# Editing a nanobody against a polymerase beta nucleotidyltransferase domain

The target is a polymerase beta nucleotidyltransferase domain-containing protein from Gammaproteobacteria.

Target sequence: MDCGLNERVIRQIQQVMAENPEIGKAILYGSRAKGNYRNGSDIDLTLIADNEASLILDSIYQLDEQLDALFLPYSFDLSILSEIDNSNLVQHIQRVGVVFYQKISKNSVEIS

Starting nanobody, numbered sequentially along the chain: EVQLVESGGGLVQAGGSLRLSCVASGIGANVYNNAWYRQPPGNERDWVATILGSRINYADSVKGRFTVSRDNAKNTLYLQMNSLEPEDTATYYCWDYYRLIWGQGTLVTVSS

The two are predicted to dock like this:
Amino acid sequence: MDCGLNERVIRQIQQVMAENPEIGKAILYGSRAKGNYRNGSDIDLTLIADNEASLILDSIYQLDEQLDALFLPYSFDLSILSEIDNSNLVQHIQRVGVVFYQKISKNSVEIS
Amino acid sequence: EVQLVESGGGLVQAGGSLRLSCVASGIGANVYNNAWYRQPPGNERDWVATILGSRINYADSVKGRFTVSRDNAKNTLYLQMNSLEPEDTATYYCWDYYRLIWGQGTLVTVSS
């Protein structure tokens, strides 16, 4: 993915997300997903809950705090997909969204 | 691999009704964060409706005529289309926000 972030930064962010078991997937959108980002562009991520897990506002605050602790020179714009009210934003995510993080399913790695 | 398969399309007279289905199949298949789109002949795909969890939104052109519903037990998304007009002629597609995939589409032709 060419989103203007190096691989190490991407892996650090993905690892933080993996520490939050309620997150099933994170979709990158905005300028970094389109490839027209600038140096100061936000990292726009929308989250989808894992199966029947619940994502709530506190989940976003906790994730934001954990990402801040990485001391990266980037600002994050975090949302929960199913809570977005803006239909234009949801359509934008459909057009340009790319998988940034996906939780590894235990069923896919369990005994054959 | 999860697949989306739309069905229920066909030829219908103006003023008529059709119900489209989108069945998600495969291991881990579900319908939760989805959309209906349509592509009129010779045009781009246009947004019709989204269903994000329990929240449903419609394009202005279909409000009051189209209804989205979900049957979780059957992994099926429905689009009930009433008071059909020739302008509704299109191939209708199901979209999955979790997997970022389209169905194959089902053709709806509304004759005057």

All structures and binding effects described here were computed, and only experiments could confirm them.

## CDR3 and CDR2 against the target's helices and strands

The first trial made the edit Y97F in CDR3, and predicted binding was improved. The binder's Tyr97 had packed against the target's Leu81, Val90, Ile93 and Gln94 and formed a hydrogen bond to the Val90 backbone. Phe97 gave up that bond and the Ile93 contact but kept the rest. This largely nonpolar patch may suit a plain aromatic ring better than one with a hydroxyl to bury. The variant became the parent sequence, the best design so far, on which further edits were made and against which they were compared.

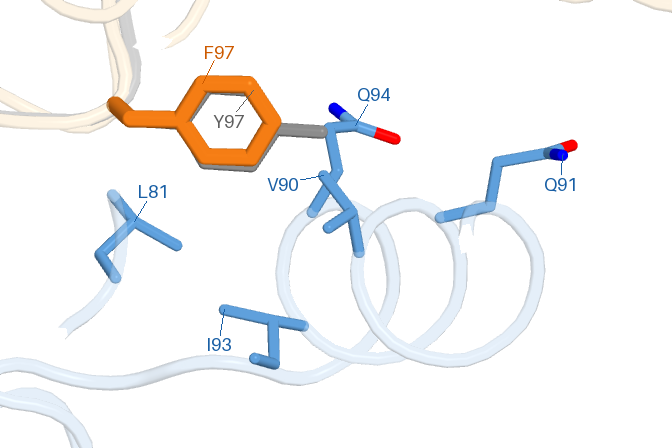
Y97F, with the old side chain in gray, the new one in orange and target residues, including Leu81, Val90 and Gln94, in blue. The close-ups each come from a single predicted structure, whose polar contacts are dashed; the text counts only contacts that most of the models share.

Next door, Y98K was predicted to be strongly deleterious. The binder's Tyr98 had lain against Lys25 and Ile48 on the target's strands, with a hydrogen bond from its own backbone to Lys25. The lysine variant could not be placed reliably on the target, perhaps because it brought a positive charge close to that of Lys25.

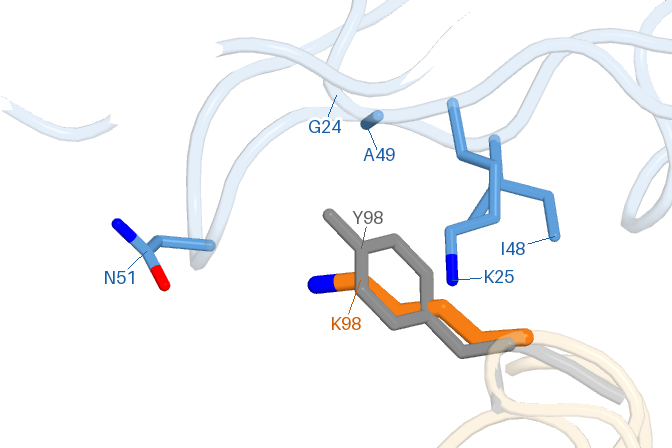
Y98K, laid onto the parent's pose near the target's Gly24, Lys25 and Ile48.

In CDR2, L52P sharply reduced predicted binding. The binder's Leu52 had rested on the target's Leu81, Ser82 and Val90, sharing a patch with Phe97. No dependable complex emerged with proline, which has less reach and may also have distorted the loop's backbone.

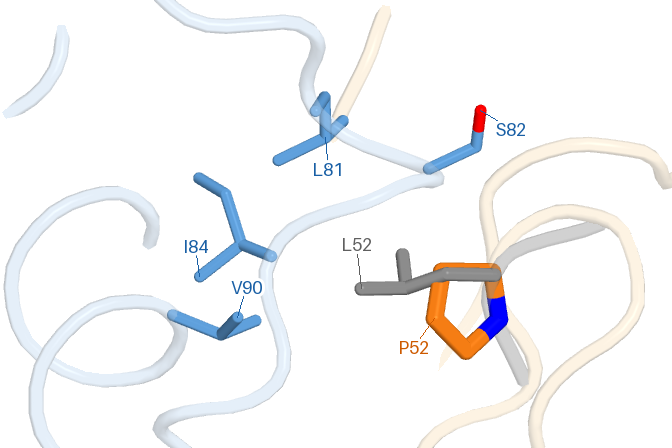
L52P, laid onto the parent's pose beside the target's Leu81, Ser82 and Val90.

With W95T in CDR3, predicted binding again fell steeply. The binder's Trp95 had packed against the target's helical Gln94, which framework residues Tyr37 and Trp102 also contacted. The variant's binding mode was uncertain, and a small threonine probably could not replace the broad ring in this aromatic cluster.

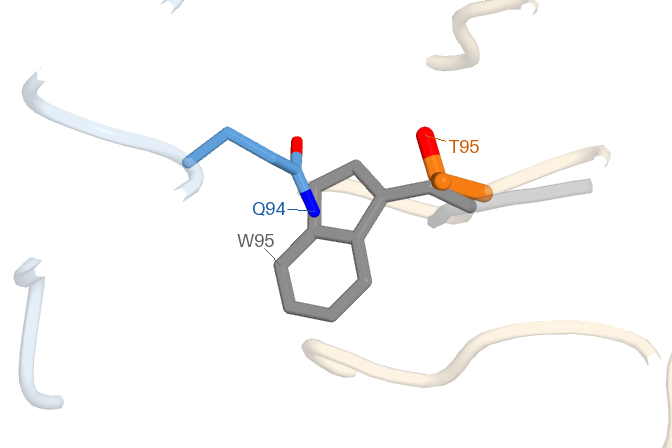
W95T and the target's Gln94.

The combination of G53A, F97M and R99A was predicted to be highly deleterious. In the parent sequence, Phe97 had packed on the target's Leu81, Val90 and Gln94, while Gly53 only grazed the target's Ser82 and Arg99 its Lys25. The variant had no trustworthy placement, and no single edit could be blamed.

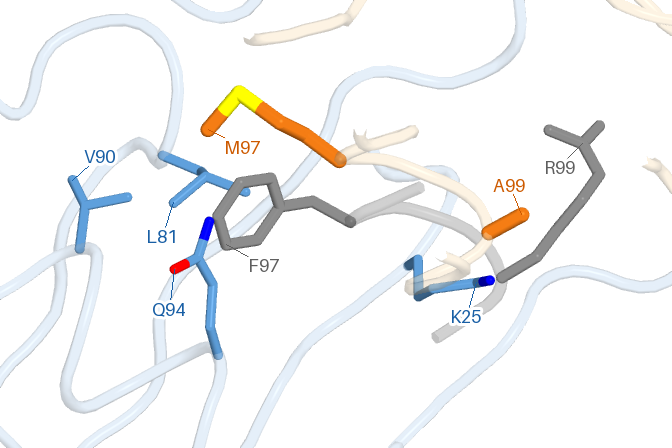
F97M and R99A, with the target's Lys25, Leu81, Val90 and Gln94.

W95N greatly reduced predicted binding. The packing of the binder's Trp95 on the target's Gln94 gave way to an unresolved interface. Asparagine can in principle hydrogen-bond with glutamine, but that seemed a poor substitute for a large, flat surface.

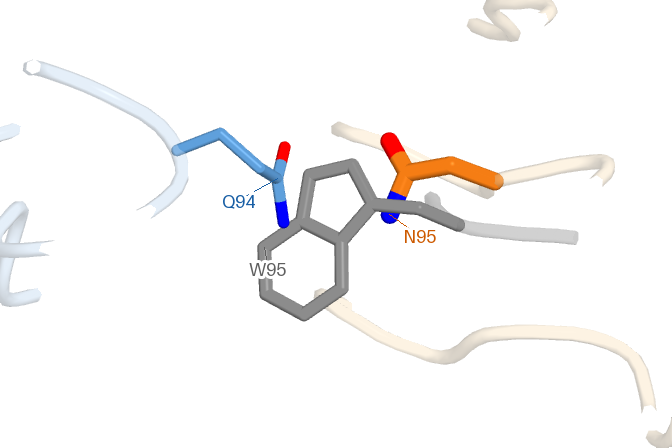
W95N beside the target's Gln94.

Predicted binding was also much reduced when F97M, Y98F and R99S were made together. These edits altered the binder's contacts with both the target's Leu81–Val90 patch and its Lys25–Ile48 strands, and left no convincing complex. F97M was common to both triple variants so far, which made it a suspect, but it was never tested alone.

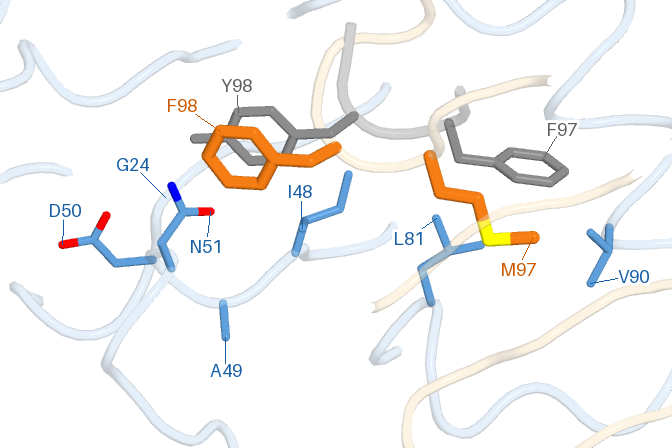
Y98F and F97M, with target residues including Gly24, Ile48, Leu81 and Val90.

Back in CDR2, G53L was predicted to be severely deleterious. The binder's Gly53 had only brushed the target's Ser82, so lost contacts hardly explained why the variant found no reliable position. Leucine may have been too bulky, or the loop may have needed a backbone shape that glycine adopts easily.

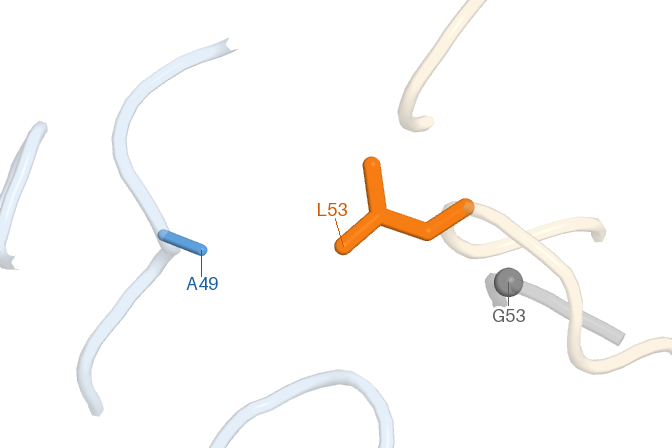
G53L near the target's Ala49.

## The CDRs beside the target's loops and strands

The CDR2 edit N57H left predicted binding essentially unchanged. The binder's Asn57 had made slight contact with the target's Ser87, and histidine extended this to Ile84 and Asp85 in a nearby loop. Those contacts were just as glancing, and the parent sequence was retained.

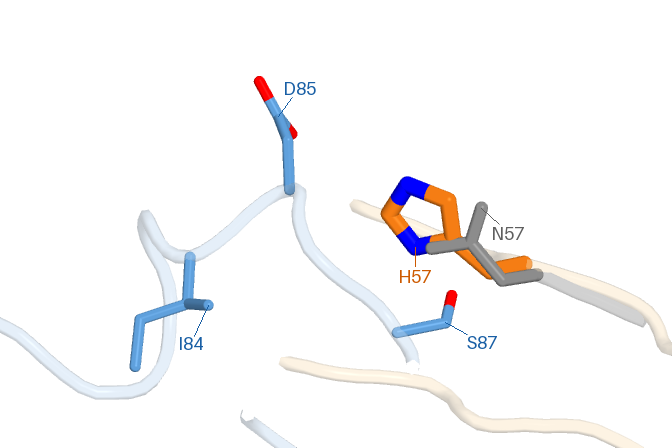
N57H with the target's Ile84, Asp85 and Ser87.

Y98Q was predicted to be about neutral and was not kept. The binder's Gln98 preserved the backbone hydrogen bond to the target's Lys25 and the packing on Ile48, although it no longer packed on Lys25. An aromatic ring therefore appeared dispensable here. Since uncharged glutamine was tolerated, charge became a more plausible explanation for the earlier result with lysine.

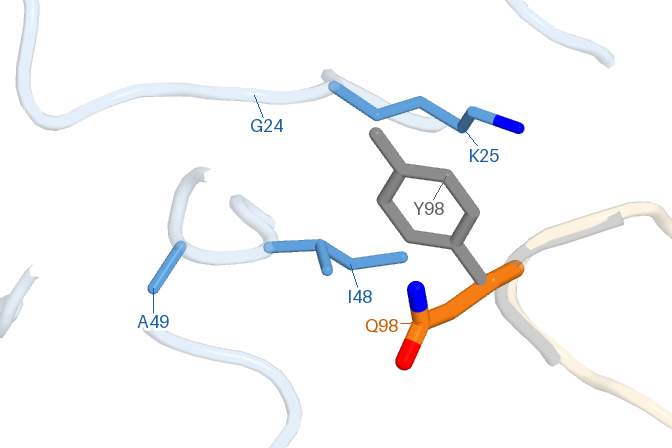
Y98Q with the target's Gly24, Lys25, Ile48 and Ala49.

In CDR1, Y32R improved predicted binding. The binder's Tyr32 had made no consistent contact with the target, whereas arginine formed a hydrogen bond to the backbone of the target's Asn51. That loop also holds the acidic Asp50 and Glu52, so a long, positive side chain may have suited it, although no salt bridge was seen. The parent sequence now carried Y97F and Y32R.

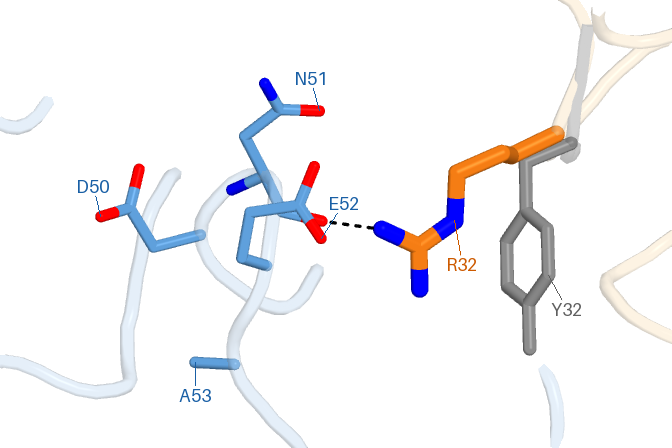
Y32R beside the target's Asp50, Asn51 and Glu52.

## CDR3 on the nonpolar surface and CDR2 near Asp85

L100Y was predicted to be deleterious. The binder's Leu100 had packed on the target's Ile27, Val98 and Val99, a nonpolar strand surface. Tyrosine kept Ile27, reached Gly97 and hydrogen-bonded to the Ile93 backbone, but lost both valines. Elsewhere, the binder's Asn30 gained a hydrogen bond to the target's Asn51. The new bonds apparently did not compensate for a poorer fit of the rigid, polar-tipped ring.

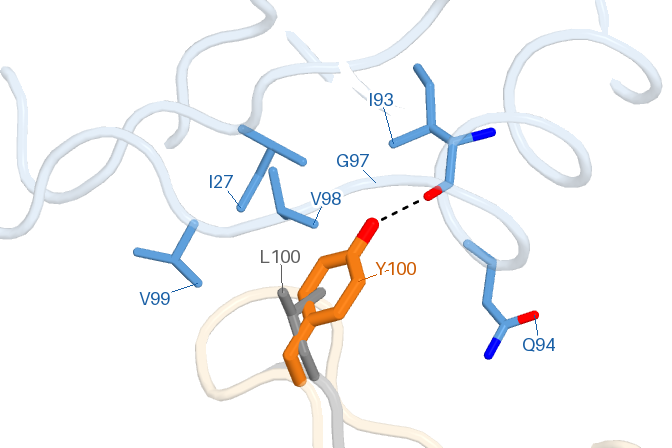
L100Y with target residues including Ile27, Ile93, Gly97 and Val98.

Predicted binding dropped markedly with W95Q. Like threonine and asparagine, glutamine left the complex poorly defined, where tryptophan had packed on the target's Gln94. Its greater length did not help, which supported the inference that this binder position needed bulk or an aromatic face.

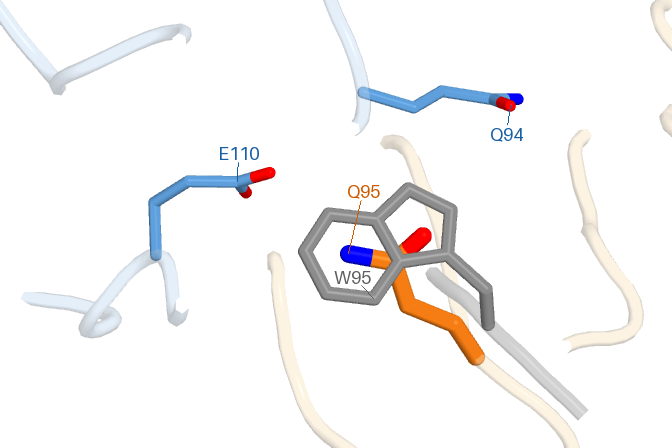
W95Q with the target's Gln94 and Glu110.

N57Q made no appreciable difference to predicted binding. In place of a faint contact with the target's Ser87, the binder's Gln57 formed a hydrogen bond to the Asp85 backbone, and the binder's Arg55 gained a salt bridge to the target's Glu83. Such polar contacts compete with water, which may explain why they added so little. The edit was not carried forward.

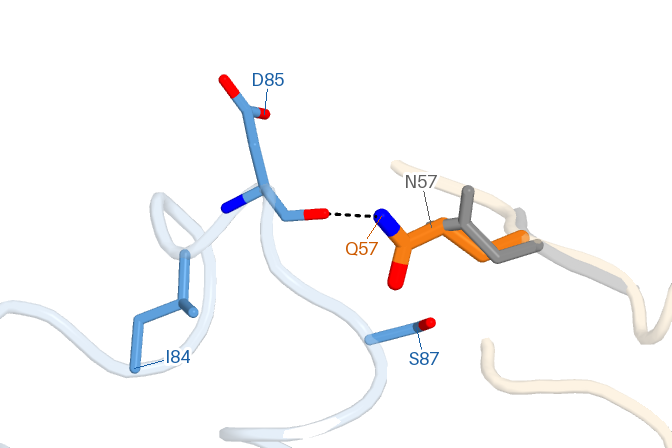
N57Q near the target's Ile84, Asp85 and Ser87.

L100M was predicted to be roughly neutral, so the parent sequence stood. The binder's Met100 kept leucine's packing on the target's Ile27 and Val98 and exchanged Val99 for Gly97. The binder's Asn30 also bonded to the target's Asn51, and its Arg55 paired with Glu83. A flexible, nonpolar chain seemed to fit this surface more easily than tyrosine had.

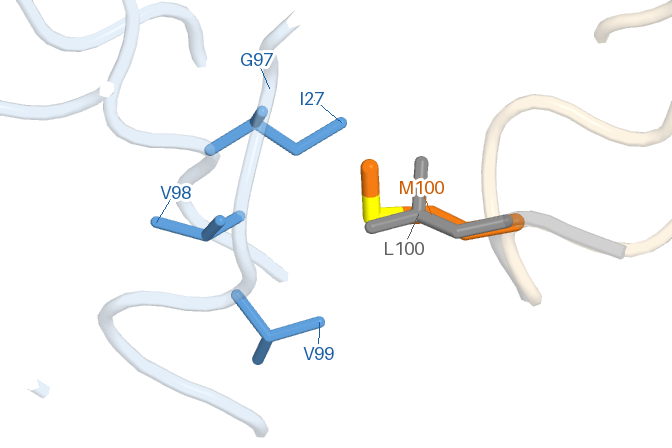
L100M with the target's Ile27, Gly97, Val98 and Val99.

## CDR1, CDR2 and CDR3 around the rim

After the CDR1 edit N33D, predicted binding was about the same. The binder's Asn33 had lightly touched the target's Ile48, Leu81 and Ser82 in the parent sequence, while aspartate packed on Leu81. The binder's Arg32 gained a hydrogen bond to the target's Ala49 backbone, but its Tyr98 lost both packing and a hydrogen bond at the target's Gly24. These changes may have cancelled out, and Asn33 stayed.

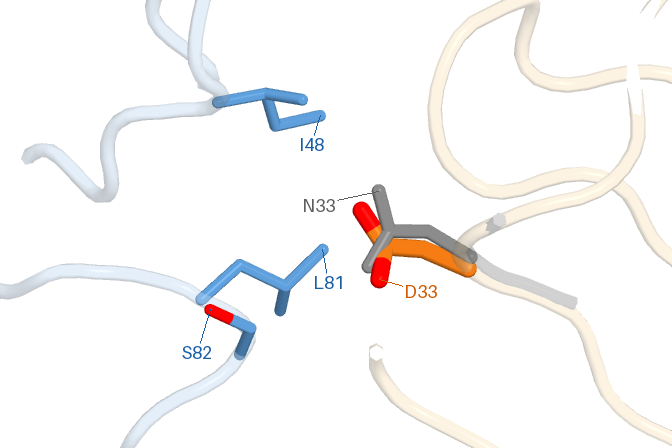
N33D with the target's Ile48, Leu81 and Ser82.

N30S, also in CDR1, was likewise predicted to be neutral and was set aside. Asparagine and serine both merely skimmed the target's Asn51, so exchanging these small polar side chains changed little.

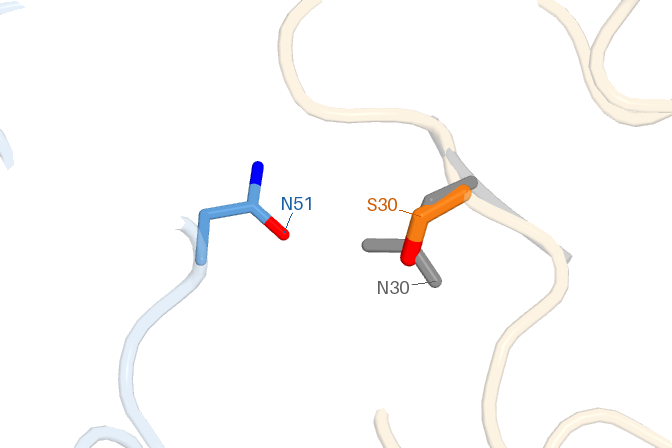
N30S near the target's Asn51.

Together, R55K, R99Q and L100M improved predicted binding. The binder's Arg55 had formed a salt bridge with the target's Asp85, and Lys55 paired with both Glu83 and Asp85. Gln99, like arginine before it, scarcely contacted the target's Lys25, but it removed a positive charge from that neighborhood. Met100 packed on the target's Ile27 and Gly97, without leucine's contacts to Val98 and Val99.

Because L100M alone had been neutral, the gain probably involved one or both of the other edits, but their effects were not separated. A bridge to the target's Glu83 had also appeared in neutral trials, so it was not a sufficient explanation. All three edits were kept.

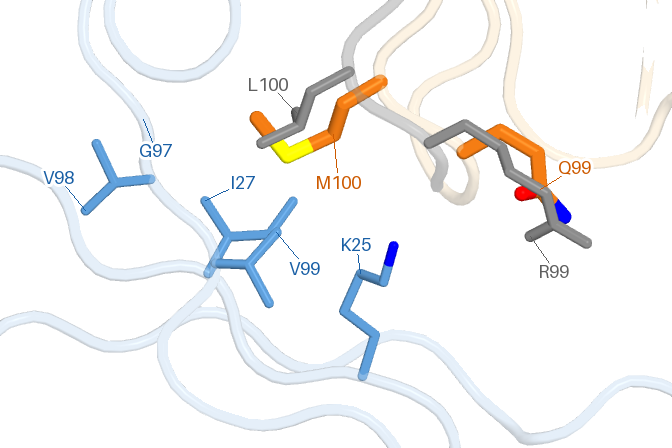
L100M and R99Q, with target residues including Lys25, Ile27 and Gly97.

## The whole interface

The best design carried Y32R, R55K, Y97F, R99Q and L100M. Its predicted binding was greatly improved over the starting nanobody, and its interface was modelled with confidence. The binder's Asn30 hydrogen-bonded to the target's Asn51 in this complex, while the earlier bond from Arg32 was not among the main contacts.

Final sequence: EVQLVESGGGLVQAGGSLRLSCVASGIGANVRNNAWYRQPPGNERDWVATILGSKINYADSVKGRFTVSRDNAKNTLYLQMNSLEPEDTATYYCWDFYQMIWGQGTLVTVSS

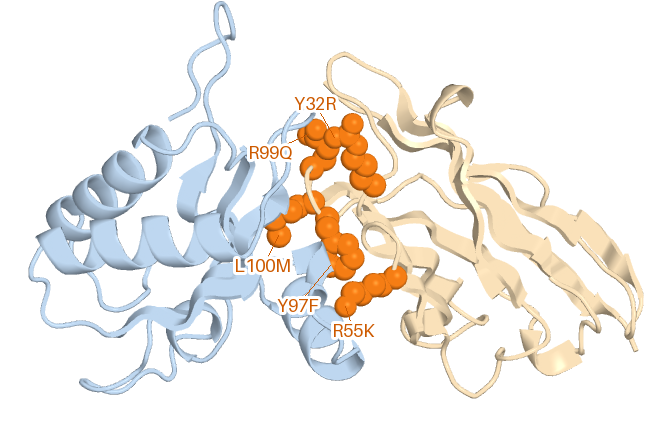
The final complex, with the target in pale blue, the binder in pale orange and the side chains that differ from the start as orange spheres.

At the center, the predictions favored nonpolar packing on the target's Leu81 and Val90, supplied by the binder's Leu52 and Phe97. They also favored an aromatic surround for the target's Gln94, formed by Trp95 with framework Tyr37 and Trp102. The binder's Trp47, never varied, covered the target's Ser87 and Gln91.

On the target's strands, the predictions favored an uncharged tyrosine or glutamine at binder position 98, with its backbone bonded to Lys25, and leucine or methionine at position 100 against Ile27. Around the rim, they favored positive side chains facing acidic regions: Arg32 by the target's Asn51 loop, and Lys55, supported only in combination, by Glu83 and Asp85. Binder positions 30, 33 and 57 tolerated the polar replacements tried, without gain.

The predictions argued against smaller polar residues at binder position 95, proline at 52, leucine in place of Gly53, lysine at 98 and tyrosine at 100. An extra hydrogen bond was not enough by itself to improve predicted binding, and the fit of the side chains on the target's nonpolar surfaces appeared to matter more.